# Nanobody variants against ribosomal protein L14e

The target was archaeal 50S ribosomal protein L14e: MVMEIGRLCIKKKGREKGRKCTVVDIIDDTYVLIDGPEVKRRRCNMSHLEPLNQKLDIQKDASSKDINQALTGSISEEPEKNFRGRGGKINGT

The starting nanobody, numbered sequentially, was: QLQLVESGGGLVQAGGSMRLSCAASRNIGISSMGWHRQAPGKQRELVAKIRYTTPTYADSVKGRFTISRDNTKNTVYLQMNSLKVEDTAVYYCAARGAINGDERWGQGTQVTVSS

This is the structural model for those sequences.
């Protein structure tokens, strides 16, 4: 997987190990800028990141609020708790 | 998988107001939601969209229409004020997924503004 803006990653090292984040900017050949709901925006060595096969639809300089909204919505999906069908207008199909 | 259900359209007098709603069928991350419209004999045009927290409006509706988003319900609203006959169109909801960018469209809801 290519390290690029929007690449979803998991931290591999440190006290944030296992936390999800995304690449916000490419700093150089070694470092990227990361951000996520449980990872404060900061510089991070690429070797400390496991890239995922998923990419966020964000632009360079995306705000932490936008990133958290995108990731929290994807992370917080609960099975069957509030299965939204349609708004009630469609009879079964 | 991502389905959109529009509601709120109908007939309204010029100068009046109407609110459209569009609900997404899944609680997944959505990067943008918005409204396009197509008047008879015209091409579909962007009316308003909200990308995460940032709204964008067509010049023809600025100051009259307001888009808002409730992420707890995956719903976007379009408040349309000071409606004009030229606002008459089918209004389509569109949404783009935050992960891998899948785009979906609703079936459309008719808005008719009479003079």
């Amino acid at each position: 997987m290519v390290m690029e803006i929007g690449r979803l990653c998991i931290k591999k090292k440190g006290r944030e190990k296992g936390r999800k984040c995304t690449v916000v900017d490419i700093i150089d050949d070694t470092y990227v800028l990361i951000d996520g709901p449980e990872v404060k925006r900061r510089r991070c060595n690429m070797s400390h990141l496991e890239p995922l096969n998923q990419k966020l639809d964000i632009q360079k300089d995306a705000s932490s609020k936008d990133i958290n909204q995108a990731l929290t919505g994807s992370i917080s999906e609960e099975p069957e708790k509030n299965f939204r069908g349609r708004g009630g207008k469609i009879n079964g199909t | 998988q991502l389905q959109l259900v529009e509601s709120g359209g109908g007939l309204v007098q010029a100068g009046g107001s109407m609110r459209l709603s569009c609900a997404a069928s899944r609680n997944i991350g959505i990067s943008s939601m918005g409204w396009h419209r197509q008047a008879p004999g015209k091409q579909r045009e962007l009316v308003a969209k909200i990308r995460y927290t940032t709204p964008t409006y067509a010049d023809s509706v600025k100051g009259r229409f307001t888009i808002s988003r409730d992420n707890t319900k995956n719903t976007v609203y379009l408040q349309m004020n000071s409606l004009k006959v030229e606002d008459t169109a089918v209004y389509y909801c569109a949404a783009r997924g935050a992960i891998n960018g899948d785009e979906r469209w609703g079936q459309g809801t008719q808005v008719t503004v009479s003079s």

All structures and binding effects described here were computed, not measured.

## CDR2 and the target loop around D57

The first step was Y52→L, and given this replacement the model expected diminished binding. In the binder's CDR2, Y52 had hydrogen-bonded to the backbone of target D57 and rested against target I58 and the helix residues D66 and A70. Leucine is hydrophobic but has neither the ring nor the hydroxyl, which may be why the variant could not be placed reliably.

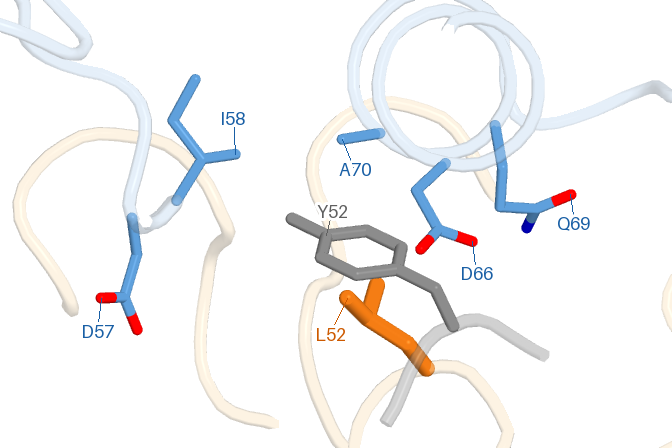
Y52→L beside target D57, I58, D66 and A70, with the old side chain in gray, the new one in orange and target residues in blue. These views use one predicted model apiece and draw its polar contacts as dashes; only those that persist from model to model count as bonds in the text.

Modeled next was R51→F, which appeared to enhance binding and was carried forward. Binder R51 had formed a salt bridge with target D57, hydrogen-bonded to its backbone and touched target Q59. Phenylalanine instead lay along target D57, I58 and Q59, while binder framework residue N71 stopped packing against target Q69. Covering this loop with a flat ring was apparently worth more than the polar bonds given up.

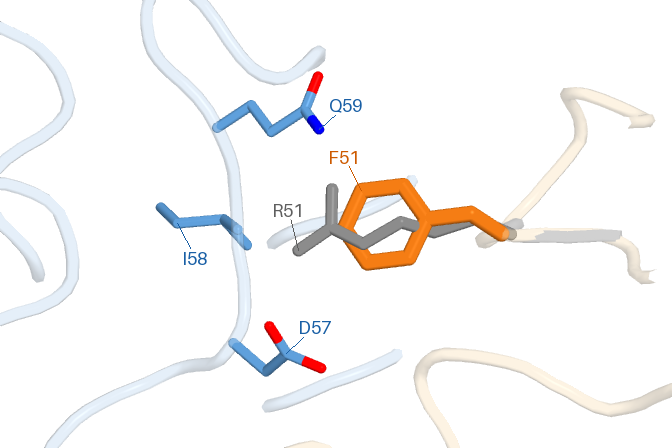
R51→F beside target D57, I58 and Q59, with the old binder laid onto the new pose.

## The CDRs along the target loop and helix

Adding N100→P was predicted to make binding much weaker. In CDR3, N100 had touched target Q54 and hydrogen-bonded to the backbone of target K55 through both its side chain and its own backbone. Proline has no backbone NH or polar side chain, so it probably disrupted this pairing.

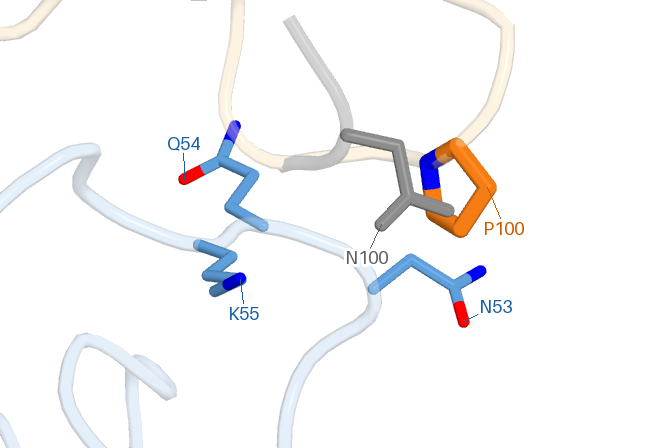
N100→P beside target N53, Q54 and K55.

The binder bearing Y52→P was modeled as engaging the target far less tightly than the best design so far. No dependable pose emerged. Proline could hardly reproduce tyrosine's reach to target D57 and the helix, and it may also have distorted CDR2.

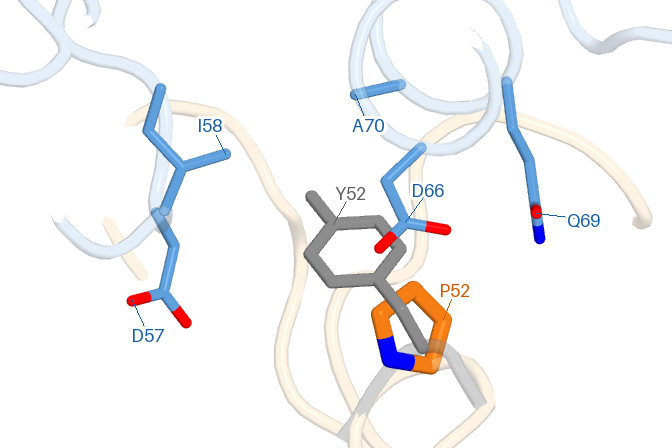
Y52→P laid onto the earlier pose, near target D57, I58, D66 and A70.

Given R96→H, the model expected greatly diminished binding. R96 in CDR3 had supplied the salt bridge to target D57 that remained once binder R51 was gone. Histidine is shorter and mostly uncharged at neutral pH, so it was probably a poor partner for that carboxylate.

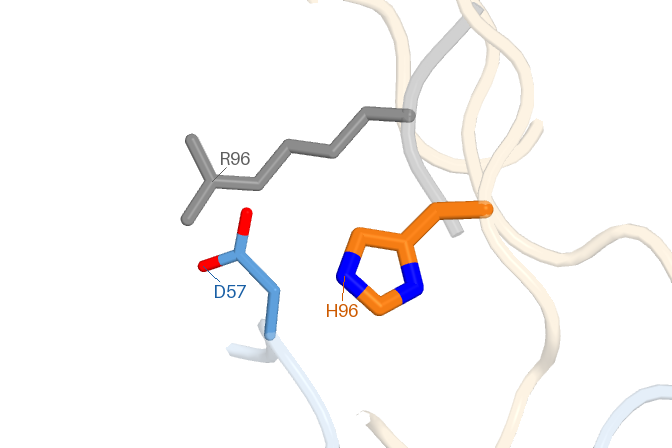
R96→H beside target D57.

The next step modeled Y52→K, which appeared to impair binding severely. The variant had no trustworthy placement. Lysine might seem a match for the acidic target residues D57 and D66, but a flexible, charged chain apparently could not replace a ring fitted against target I58 and A70.

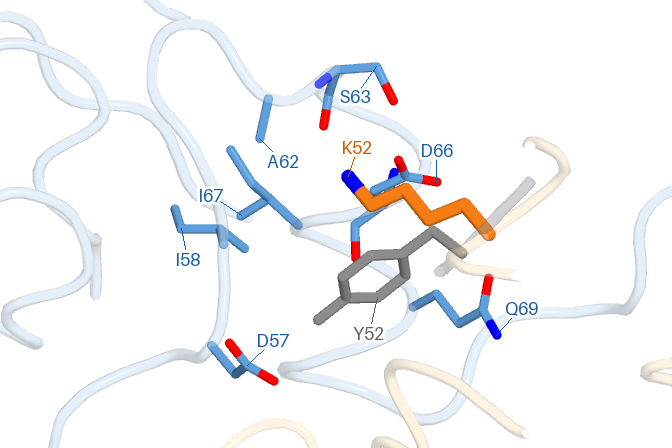
Y52→K laid onto the earlier pose, near target D57, I58, D66 and Q69.

Introducing Y52→M was expected to make binding much weaker. Methionine could in principle pack against target I58 and A70, but it lacks tyrosine's rigid face and cannot donate a hydrogen bond to the target D57 backbone. With no reliable pose for either, contacts did not explain why it fared worse than leucine.

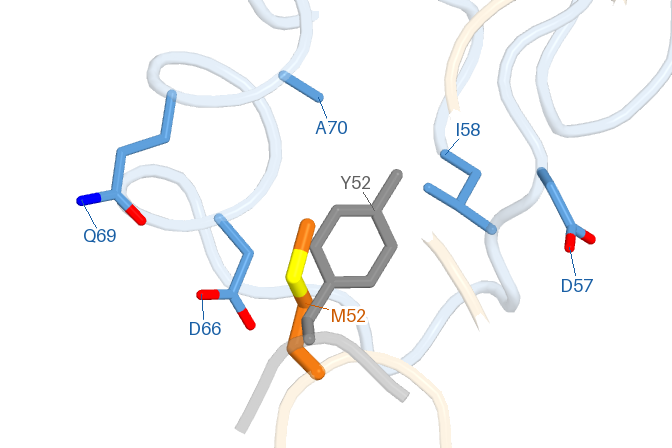
Y52→M beside target D57, I58, D66 and A70.

The binder bearing I30→P/Y52→F was predicted to hold the target far less tightly than the best design so far. I30 in CDR1 had only grazed target Q69, though proline there could have reshaped the binder's loop. Phenylalanine kept the ring of Y52 but lacked the hydroxyl for bonding to target D57. Either replacement, or both, could have been responsible.

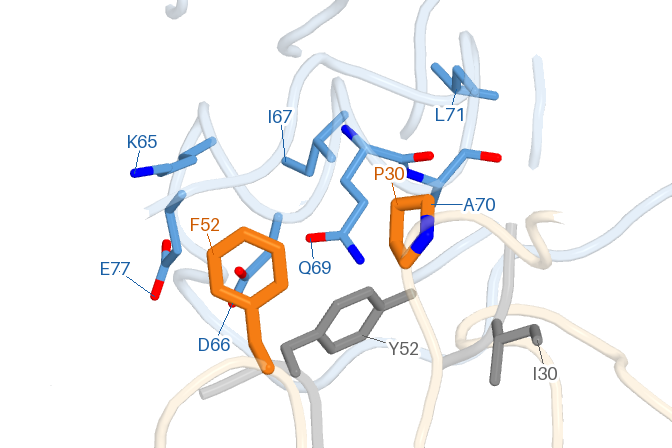
I30→P/Y52→F laid onto the earlier pose, near target K65, D66, Q69 and A70.

With Y52→N, the model expected sharply diminished binding. Asparagine can form hydrogen bonds, but it was probably too short to reach the target D57 backbone while also filling the space beside target I58, D66 and A70.

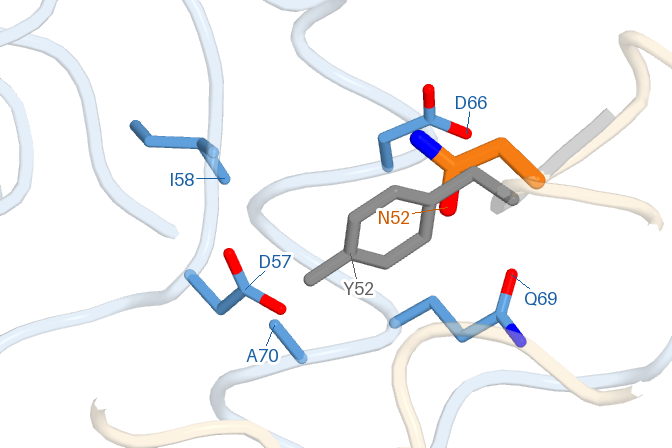
Y52→N laid onto the earlier pose, near target D57, I58, D66 and A70.

Modeled together, Y52→F/N100→T appeared to impair binding greatly. The pair removed the hydroxyl and the side-chain amide that had bonded to the target backbone at D57 and K55, respectively, and the complex became uncertain. Phenylalanine was never tried alone at position 52, so the hydroxyl's own value remained unresolved.

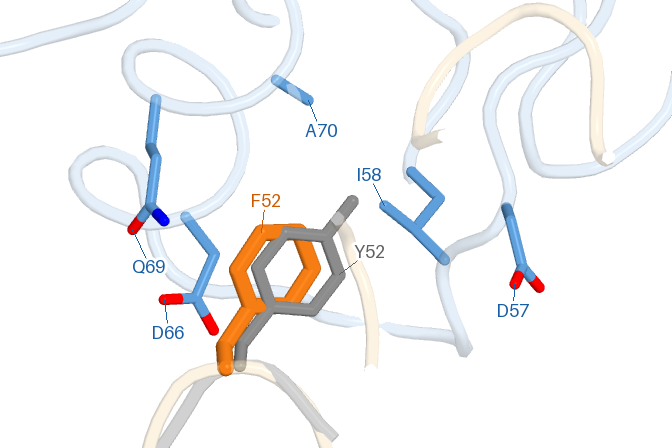
Y52→F laid onto the earlier pose, near target D57, I58, D66 and A70.

Adding A98→V was predicted to make binding weaker. A98 in CDR3 had paired backbone to backbone with target D57 and nestled against target A70. Valine kept the hydrogen bond but leaned on target L56 instead, and the binder shifted. The branched side chain may have been too bulky for a space that suited a methyl group.

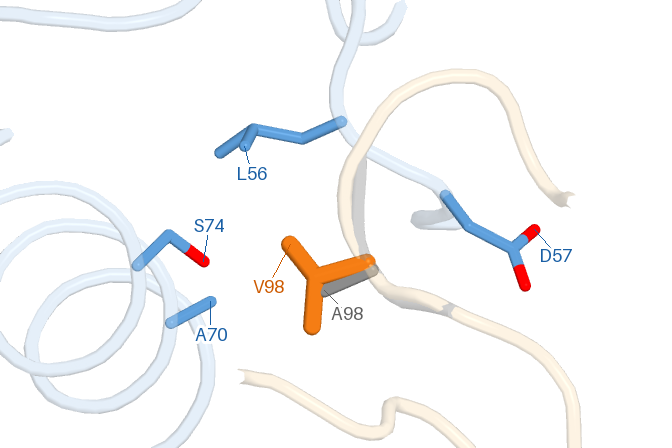
A98→V beside target L56, D57, A70 and S74, with the old binder laid onto the new pose.

In the model, the binder bearing Y52→G engaged the target far less tightly than the best design so far. Glycine left no side chain to span target D57, I58 and the helix, and its flexibility may also have loosened CDR2.

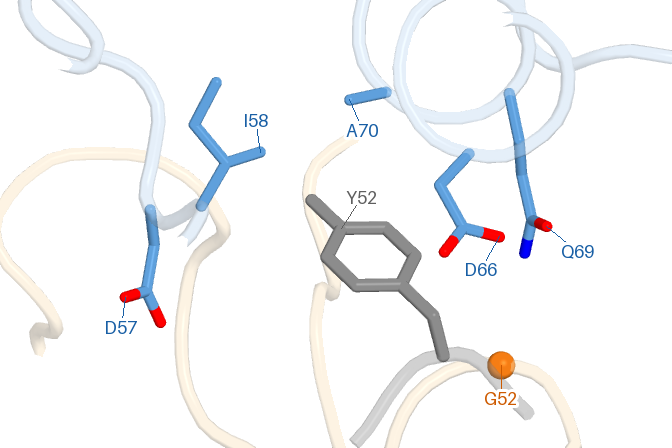
Y52→G laid onto the earlier pose, near target D57, I58, D66 and A70.

Given S31→I, the model expected much poorer binding. S31 in CDR1 had sat against target D57 and hydrogen-bonded to it, whereas the isoleucine variant found no convincing pose. A larger, nonpolar side chain likely crowded the carboxylate while depriving it of a partner.

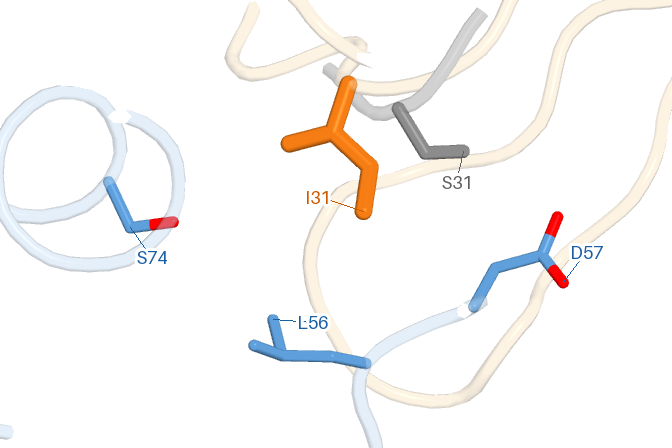
S31→I beside target L56, D57 and S74.

## CDR1 and CDR2 at the helix and the loops beyond

This step modeled G29→N/T53→Y, which appeared to enhance binding, and both replacements were kept alongside F51. Binder G29 had only brushed target Q69 and A70, and binder T53 had scarcely reached target D66. N29 now hydrogen-bonded to the backbone of target A70 and S74 and touched A70 and G73. Y53 lay against target K65, D66 and Q69, with a hydrogen bond to Q69.

The pose shifted, and binder F51 lost contact with target I58. An amide suits the exposed backbone at a helix end, and a tyrosine can cover a helix's flank, so either replacement or both may have produced the gain.

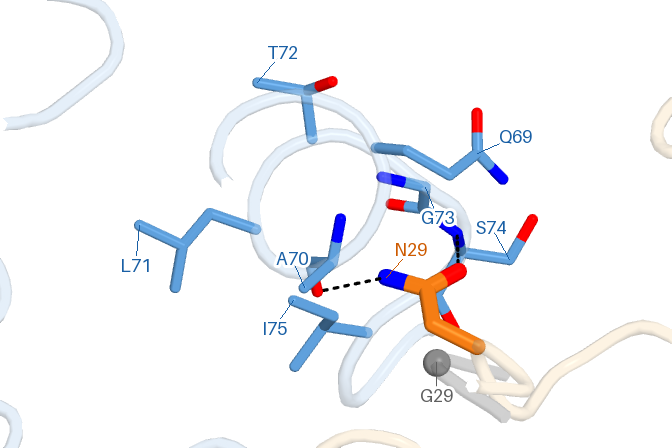
G29→N beside the target stretch from Q69 to I75.

Adding P55→Y was predicted to make binding tighter, and this replacement was also carried forward. P55 in CDR2 had made no lasting contact, whereas tyrosine reached target K89, whose long aliphatic chain suits an aromatic neighbor. The binder moved again: its N29 gained a hydrogen bond to the target L71 backbone, its I30 backbone bonded to target Q69, and its Y53 met target I75. Packing was lost between binder N29 and target A70, and between binder F51 and target D57. The benefit may have come from the new contact, the repositioning or both.

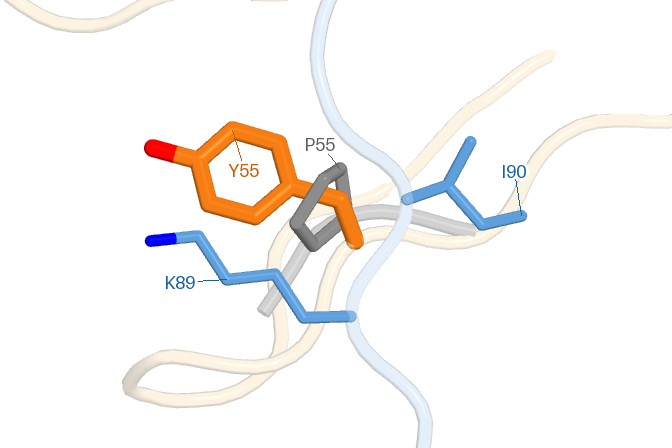
P55→Y beside target K89 and I90, with the old binder laid onto the new pose.

The binder bearing N29→Y/F51→Y was predicted to engage the target far less tightly than the best design so far. N29 had bonded to the backbone of target A70 and L71 and touched G73, while F51 had rested on target Q59. A bulky ring at the helix end was a plausible cause, but the variant could not be placed with confidence, and harm from the added hydroxyl at position 51 could not be excluded.

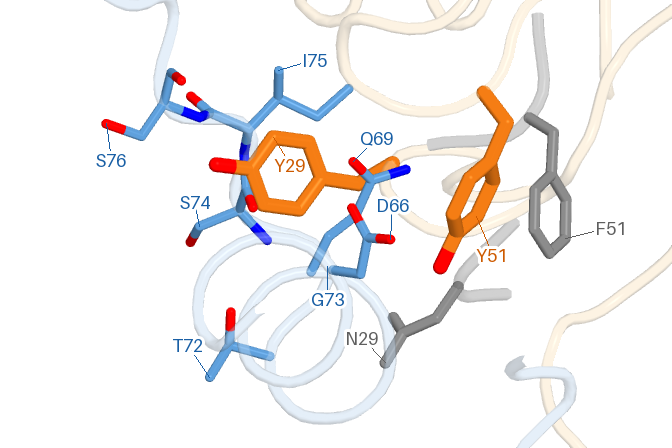
N29→Y/F51→Y laid onto the earlier pose, near target D66, Q69, G73 and I75.

Given N29→R, the model expected greatly diminished binding. Arginine can donate hydrogen bonds too, but it was probably too long to reproduce asparagine's close fit against the backbone of target A70 and L71.

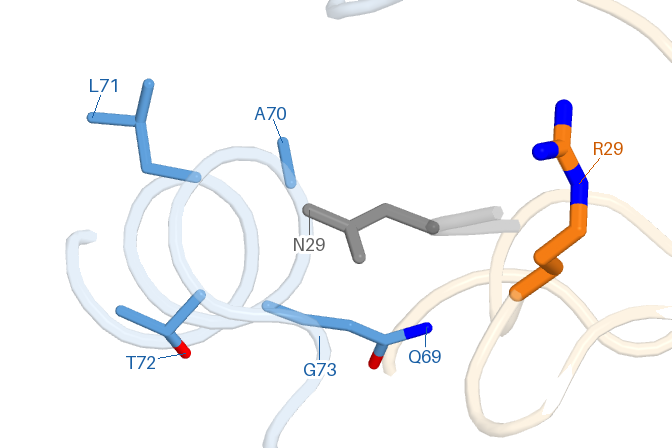
N29→R laid onto the earlier pose, near target Q69, A70, L71 and G73.

## The whole interface

The best design overall carried G29→N/R51→F/T53→Y/P55→Y. It was predicted to bind far better than the start, and its interface was modeled with confidence.

Its sequence was: QLQLVESGGGLVQAGGSMRLSCAASRNINISSMGWHRQAPGKQRELVAKIFYYTYTYADSVKGRFTISRDNTKNTVYLQMNSLKVEDTAVYYCAARGAINGDERWGQGTQVTVSS

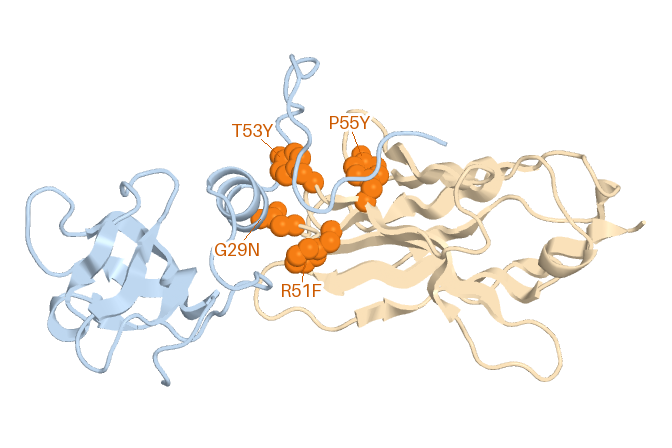
The final complex, with the target in pale blue, the binder in pale orange and the side chains that differ from the start as orange spheres.

The predictions favored a binder built around target D57, with a small hydrogen-bonding serine at binder position 31, an arginine at 96 for the salt bridge, and a tyrosine at 52 spanning the target's loop and helix. In CDR3 they favored a compact A98 and a polar N100, paired with the backbone of target D57 and K55. Predicted gains came with aromatic CDR2 residues, F51 beside target Q59 and Y55 beside target K89, and with binder N29 and Y53 together at the helix and the loop after it.

The predictions argued against aliphatic, charged or small side chains at binder position 52, larger branched ones at 31 and 98, histidine at 96, proline at 100 and arginine at 29. Overall, they favored keeping the close-fitting core while extending side chains from positions that had little contact with the target.